The starting design is a nanobody modelled against the strands and adjoining loops of small ribosomal subunit protein uS11 from Pelodictyon phaeoclathratiforme.

Target: MATISKKKKKVKVTPEGAVHIKASFNNIMVTITDLQGNTVSWSSAGKNGFKGSKKNTPYASQITSEAAAKEAYDLGMRHVNVFIKGPGAGRDAAIRALQGAGLDVRTIKDITPLPHNGCRPPKRRRV

Starting design: QVQLVESGGGLVQAGGSLRLSCAASGFTFSQALMAWYRQAPGKQRELVAAILGSGRTNYADFVKGRFTISRGNAKNTVYLQMNSLSVEDTAVYYCATIVSPFSPSEWDYWGQGTQVTVSS

Co-folded model of the target and the binder:
Amino acid sequence: MATISKKKKKVKVTPEGAVHIKASFNNIMVTITDLQGNTVSWSSAGKNGFKGSKKNTPYASQITSEAAAKEAYDLGMRHVNVFIKGPGAGRDAAIRALQGAGLDVRTIKDITPLPHNGCRPPKRRRV
Amino acid sequence: QVQLVESGGGLVQAGGSLRLSCAASGFTFSQALMAWYRQAPGKQRELVAAILGSGRTNYADFVKGRFTISRGNAKNTVYLQMNSLSVEDTAVYYCATIVSPFSPSEWDYWGQGTQVTVSS
Repeated sequence: MATISKKKKKVKVTPEGAVHIKASFNNIMVTITDLQGNTVSWSSAGKNGFKGSKKNTPYASQITSEAAAKEAYDLGMRHVNVFIKGPGAGRDAAIRALQGAGLDVRTIKDITPLPHNGCRPPKRRRV
Repeated sequence: QVQLVESGGGLVQAGGSLRLSCAASGFTFSQALMAWYRQAPGKQRELVAAILGSGRTNYADFVKGRFTISRGNAKNTVYLQMNSLSVEDTAVYYCATIVSPFSPSEWDYWGQGTQVTVSS
């Protein structure tokens, strides 16, 4: 029988996916999924050895995003929609690193929730 | 609503072992990145291990082969087998998830934690 091996591969990732960038005050995390929501790759500033830096920095963002994007690219991913959440000077660096790793960034959506419990309420100090 | 419930913590002698469990509900568990984090008193929360929906795993450098993360998709549970424990592993261990594109705004789901105390 002729080989049909090209139809099913363990690393068969469709060329389309989603990139989820989460920034927190002392870390950045990048998670990449396919269109069904299966996680394909991930990285974080902590995983890349940025423990001494307590801050979400553009350089940490670049390295973190690049690591996850390179892994996804090597698995076959080419086009992504980006969802970014959280504050940080590094969001532009993270997006640029996706593009530098060869991913075509089609959309970017900032999903950072606004603080609903208020700005900085002077809860108990006022009395 | 997403819920993560950790169990299996406790007091253990240095060199000993513990197995943590995290029961998950409220999302598509088999697709999600699941992780264990820990926080020692006075320190920042740090990643310990993660497991992708594909089953691929990543570990922090300090783990050095002592811990094994796994998942039981039929039971919606992620596990952390911790061997060769030292006092530096004393912390509250948290289960966490970063939900894929169906809930991108909900990346901050955490369990309430389980205490691990390693005595020398």

Numbering is sequential along each chain and follows no antibody scheme. The binder's Leu33, Leu47, Ala50, Leu52 and Asn58 gather around target Trp42. In CDR1, Gln31 pairs backbones with target Thr39, and in CDR2, Arg56 forms a salt bridge with target Glu71. CDR3 rests Ile98 on target Met29 and Thr31, and Pro101 on target His20 and Gly37. All structures and binding effects here are computed estimates that only experiments could confirm.

The first step changes proline 104 to aspartate in CDR3, and the design ranks higher, becoming the current lead. Both residues only graze target Lys85 and Ile111, while binder Leu47 picks up target Lys47 and binder Phe102 picks up target Ala18. A negative charge near a lysine may help, as may releasing proline's constraint on the loop.

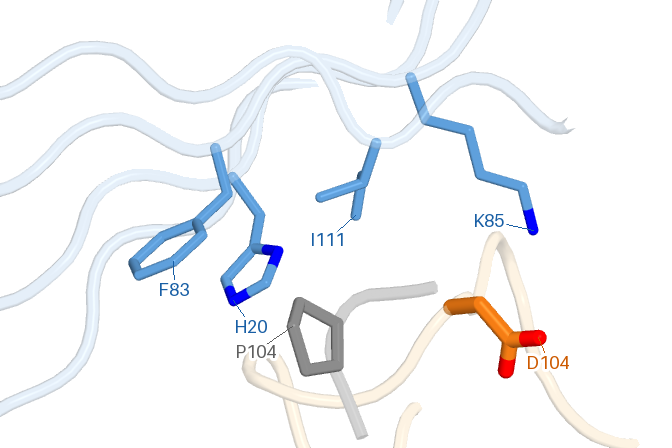
Proline 104 (gray, old) to aspartate (orange, new), with target His20, Phe83, Lys85 and Ile111 in blue. The close-ups each come from a single predicted structure, whose polar contacts are dashed; a bond that most other predictions lack is treated as absent in the text.

With glutamine 31 to asparagine in CDR1, the modelled interface deteriorates. Glutamine hydrogen-bonds to target Asn38 and pairs backbones with target Thr39, whereas asparagine merely leans on Asn38. The same amide on a side chain one carbon shorter probably cannot hold that geometry.

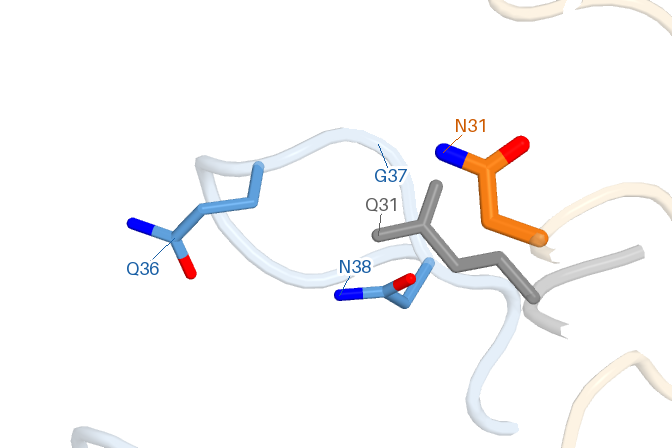
Glutamine 31 to asparagine, beside target Gln36, Gly37 and Asn38.

Changing proline 101 to leucine in CDR3 ranks lower. Leucine still touches target His20 but loses the backbone hydrogen bond to it, and trades target Thr33 for Thr31 as the binder shifts. The proline ring may hold this part of the loop in a useful shape.

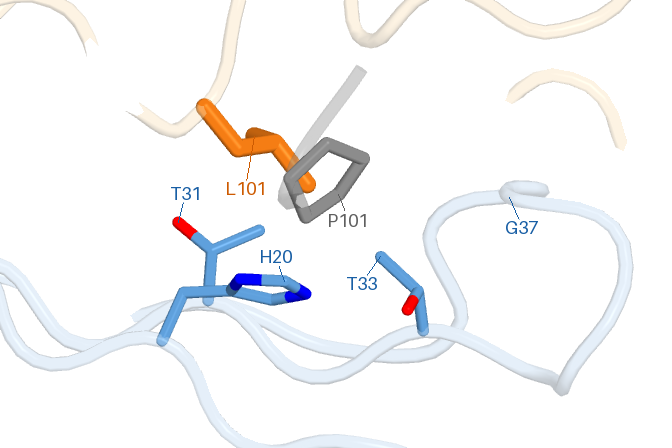
Proline 101 to leucine, with target His20, Thr31, Thr33 and Gly37.

Serine 105 to glutamate, also in CDR3, ranks slightly lower. Serine only skims target Lys85, while glutamate bonds through its backbone to target Lys22. The binder moves, bringing its Arg56 close to target Lys9, and repulsion between those positive charges may offset the new bond.

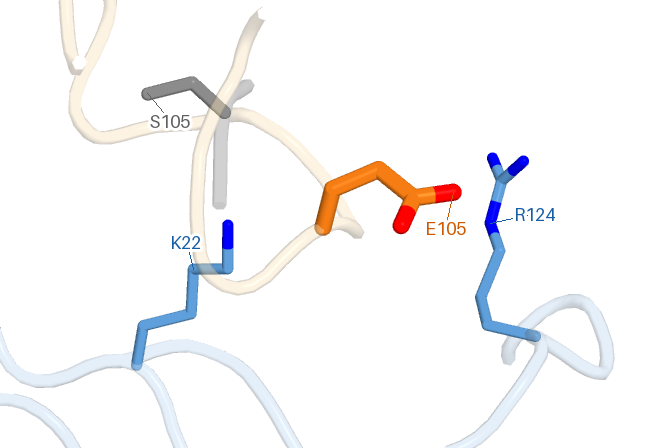
Serine 105 to glutamate near target Lys22 and Arg124, with the old binder laid onto the new pose.

The CDR3 replacement of serine 103 to lysine leaves the ranking about the same and is not kept. Serine has only a glancing contact with target Ile111, and lysine finds no steady partner. In this pose, the position appears to contribute little.

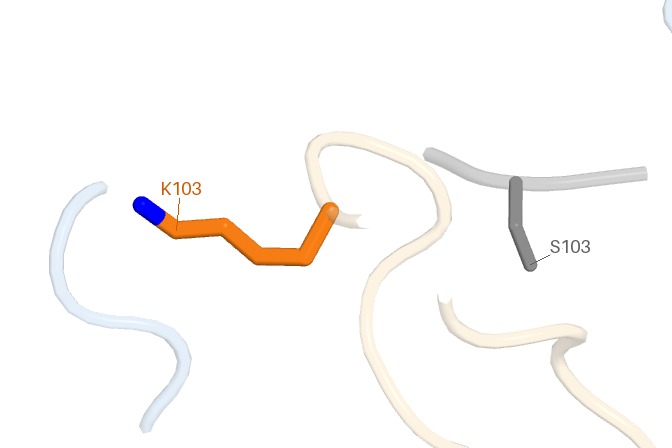
Serine 103 to lysine, with the old binder overlaid on the new pose and no target residue near enough to draw.

When the step is alanine 50 to phenylalanine in CDR2, the modelled interface deteriorates. The ring keeps alanine's contact with target Trp42 and reaches target Lys47, but the binder repositions, and its Leu52 leaves target Thr39 and Trp42. Binder Leu47 also loses target Lys47. The added bulk seems to displace its neighbours.

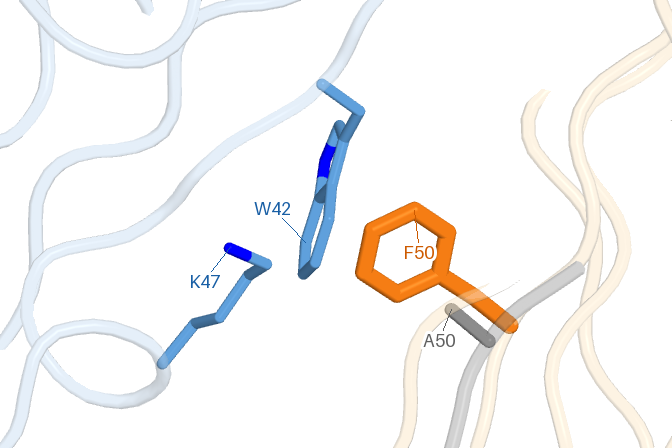
Alanine 50 to phenylalanine, beside target Trp42 and Lys47.

Phenylalanine 102 to threonine in CDR3 ranks slightly lower. The aromatic ring lies against target Ala18 and Phe83, whereas threonine touches target Leu35 instead. A small polar side chain probably covers this hydrophobic patch less well.

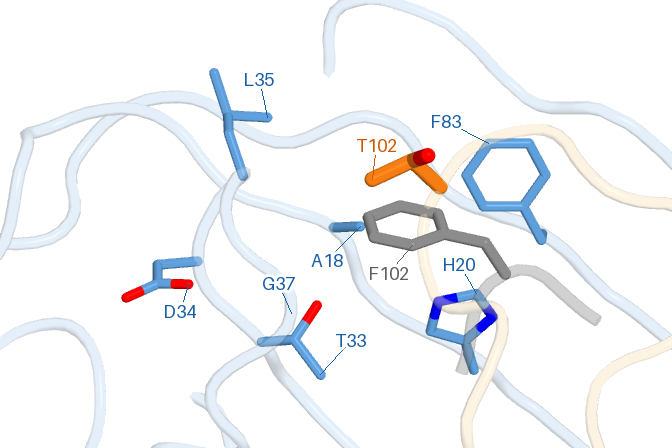
Phenylalanine 102 to threonine, among target residues including Ala18, His20, Leu35 and Phe83.

With serine 100 to aspartate in CDR3, the modelled interface improves greatly, and this variant becomes the current lead. Serine has no steady target contact, and aspartate itself only brushes target Lys22. The binder settles differently, however, so that the backbones of its Pro101 and Phe102 hydrogen-bond to target Lys22 and Lys85, respectively. The extra negative charge plausibly draws the loop toward these lysines, letting neighbouring residues make the bonds.

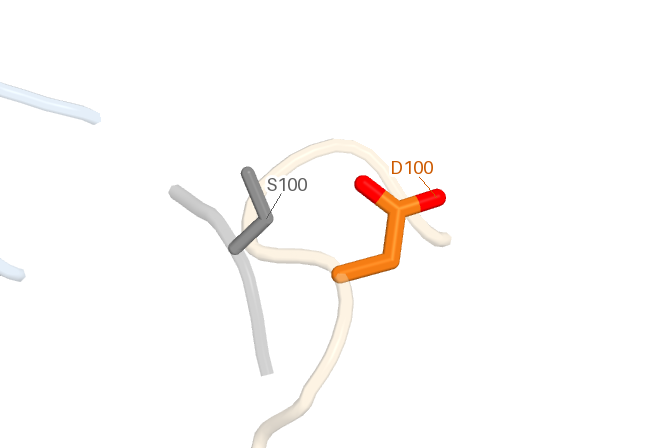
Serine 100 to aspartate, with no target residue close enough to be shown.

Leucine 52 to alanine in CDR2 ranks about level, so leucine stays. Both residues touch target Thr39 and Val40. New backbone bonds to Thr39 form nearby, perhaps balancing losses that include the salt bridge the current lead makes between binder Asp104 and target Lys85.

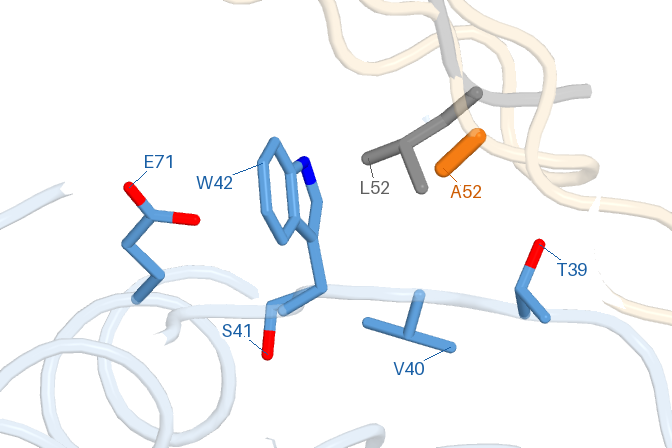
Leucine 52 to alanine, with target Thr39, Val40, Ser41, Trp42 and Glu71.

Changing serine 103 to tryptophan ranks far lower. In the current lead, this serine now bonds to target Lys22 through both its hydroxyl and its backbone. Tryptophan gives up both, bonding instead to target Lys85 by its backbone and lying against target Pro121 and Arg124. In the altered pose, binder Pro101 also loses target His20 and Lys22, suggesting that the large ring unseats the loop.

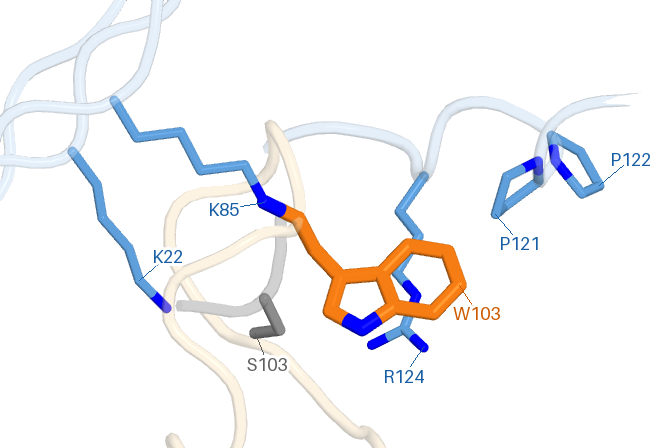
Serine 103 to tryptophan, with target Lys22, Lys85, Pro121, Pro122 and Arg124.

With serine 103 to leucine, the modelled interface deteriorates sharply. Leucine makes backbone bonds to target Lys22 and Lys85 but has no hydroxyl to offer Lys22, and binder Glu106 comes off target Met29. Lysine is tolerated here before Asp100 is introduced, so the small polar serine seems to matter once the loop engages Lys22.

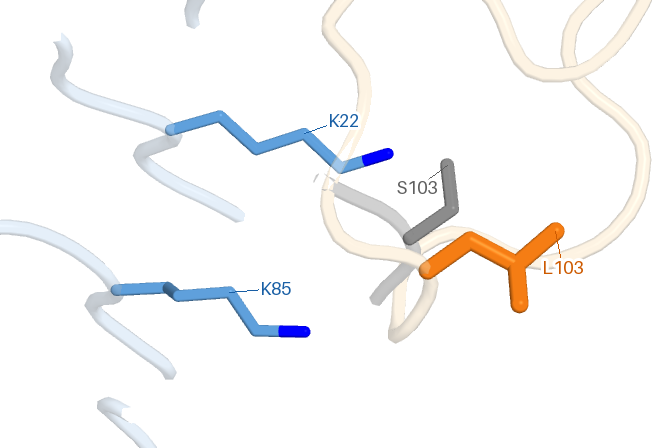
Serine 103 to leucine, beside target Lys22 and Lys85.

Arginine 56 to serine in CDR2 ranks slightly higher and is carried into the current lead. Arginine's salt bridge to target Glu71 and its contact with target Leu75 disappear, leaving serine in faint contact with target Lys7 and Glu71. Meanwhile, binder Asn58 gains a hydrogen bond to target Lys47. That bond, or one less positive charge near the target's lysine-rich N-terminal stretch, may outweigh the lost bridge.

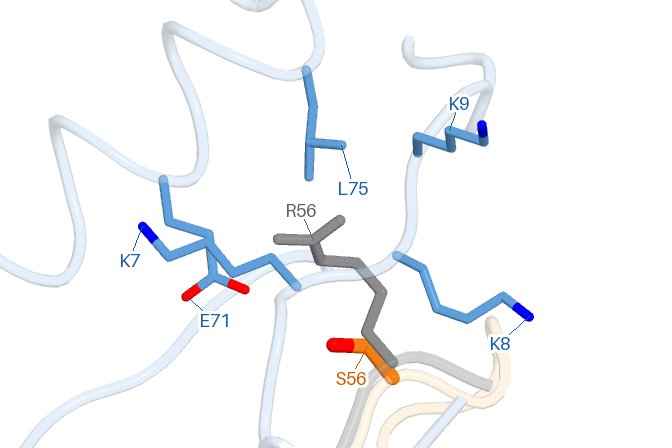
Arginine 56 to serine, with target Lys7, Lys8, Lys9, Glu71 and Leu75.

Leucine 52 to alanine, now tried alongside Ser56, leaves the ranking essentially unchanged and is not adopted. Alanine retains target Thr39 and Val40 but does not reach target Trp42. The binder shifts and again gains backbone bonds to Thr39, while its Asn58 loses the bond to target Lys47, apparently an even trade.

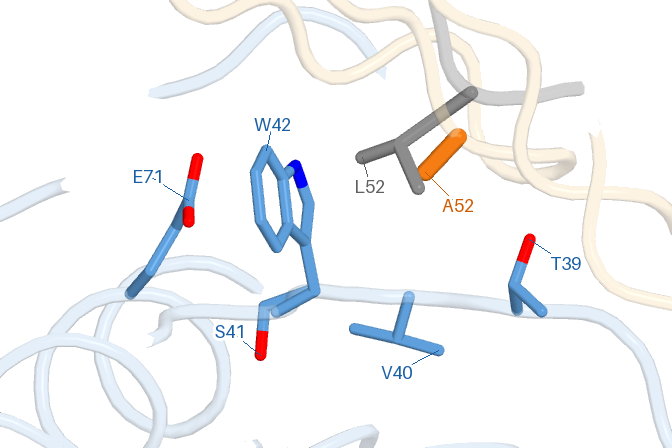
Leucine 52 to alanine, shown against target Thr39, Val40, Ser41, Trp42 and Glu71.

The step from serine 54 to valine in CDR2 makes no appreciable difference to the ranking, and serine remains. Serine touches target Val11, whereas valine rests on target Val40 and pairs backbones with target Thr39. Binder Pro101 and Ser103 lose their backbone bonds to target Lys22, which may cancel the local gain.

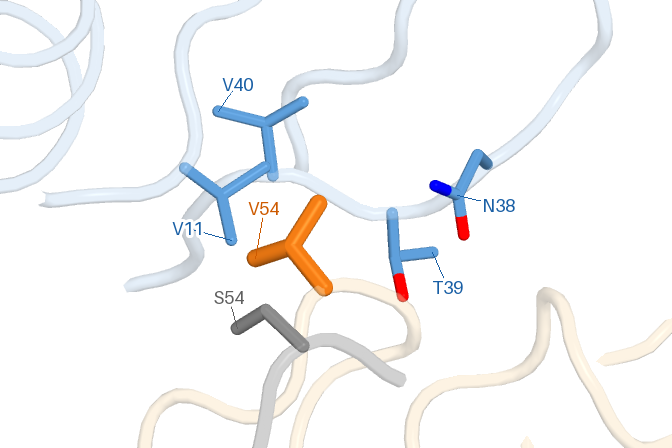
Serine 54 to valine, with target Val11, Asn38, Thr39 and Val40.

The best design overall carries proline 104 to aspartate, serine 100 to aspartate and arginine 56 to serine. It ranks far higher than the start, and its interface is predicted with moderate confidence.

Final design: QVQLVESGGGLVQAGGSLRLSCAASGFTFSQALMAWYRQAPGKQRELVAAILGSGSTNYADFVKGRFTISRGNAKNTVYLQMNSLSVEDTAVYYCATIVDPFSDSEWDYWGQGTQVTVSS

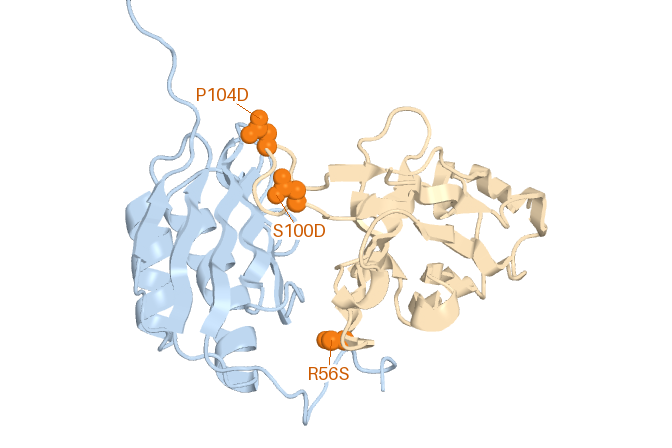
The whole final complex, with the target pale blue, the binder pale orange and the side chains that differ from the start as orange spheres.

Against this target, the predictions favor an acidic CDR3 facing target Lys22 and Lys85. Binder Asp104 forms a salt bridge with Lys85, while Asp100, the largest gain, seems to act indirectly by positioning the loop's backbone for hydrogen bonds. Within that loop, the preferred residues are a rigid Pro101 on target His20, an aromatic Phe102 on target Phe83, and a small Ser103 whose hydroxyl meets target Lys22. Binder Ile98, Glu106 and Trp107 cover target Met29, though no replacement tests them.

Around target Thr39 and Trp42, the models favor hydrophobic packing from binder Leu33 and Leu47 with a compact Ala50, along with the full reach of Gln31 toward the adjacent target loop. Binder position 52 accepts leucine or alanine, 54 accepts serine or valine, and 56 does not need its salt bridge. The changes predicted to weaken binding are shortening Gln31, placing a large ring at 50, giving up Pro101 or the ring of Phe102, putting glutamate at 105 and, above all, installing a bulky hydrophobic side chain at 103.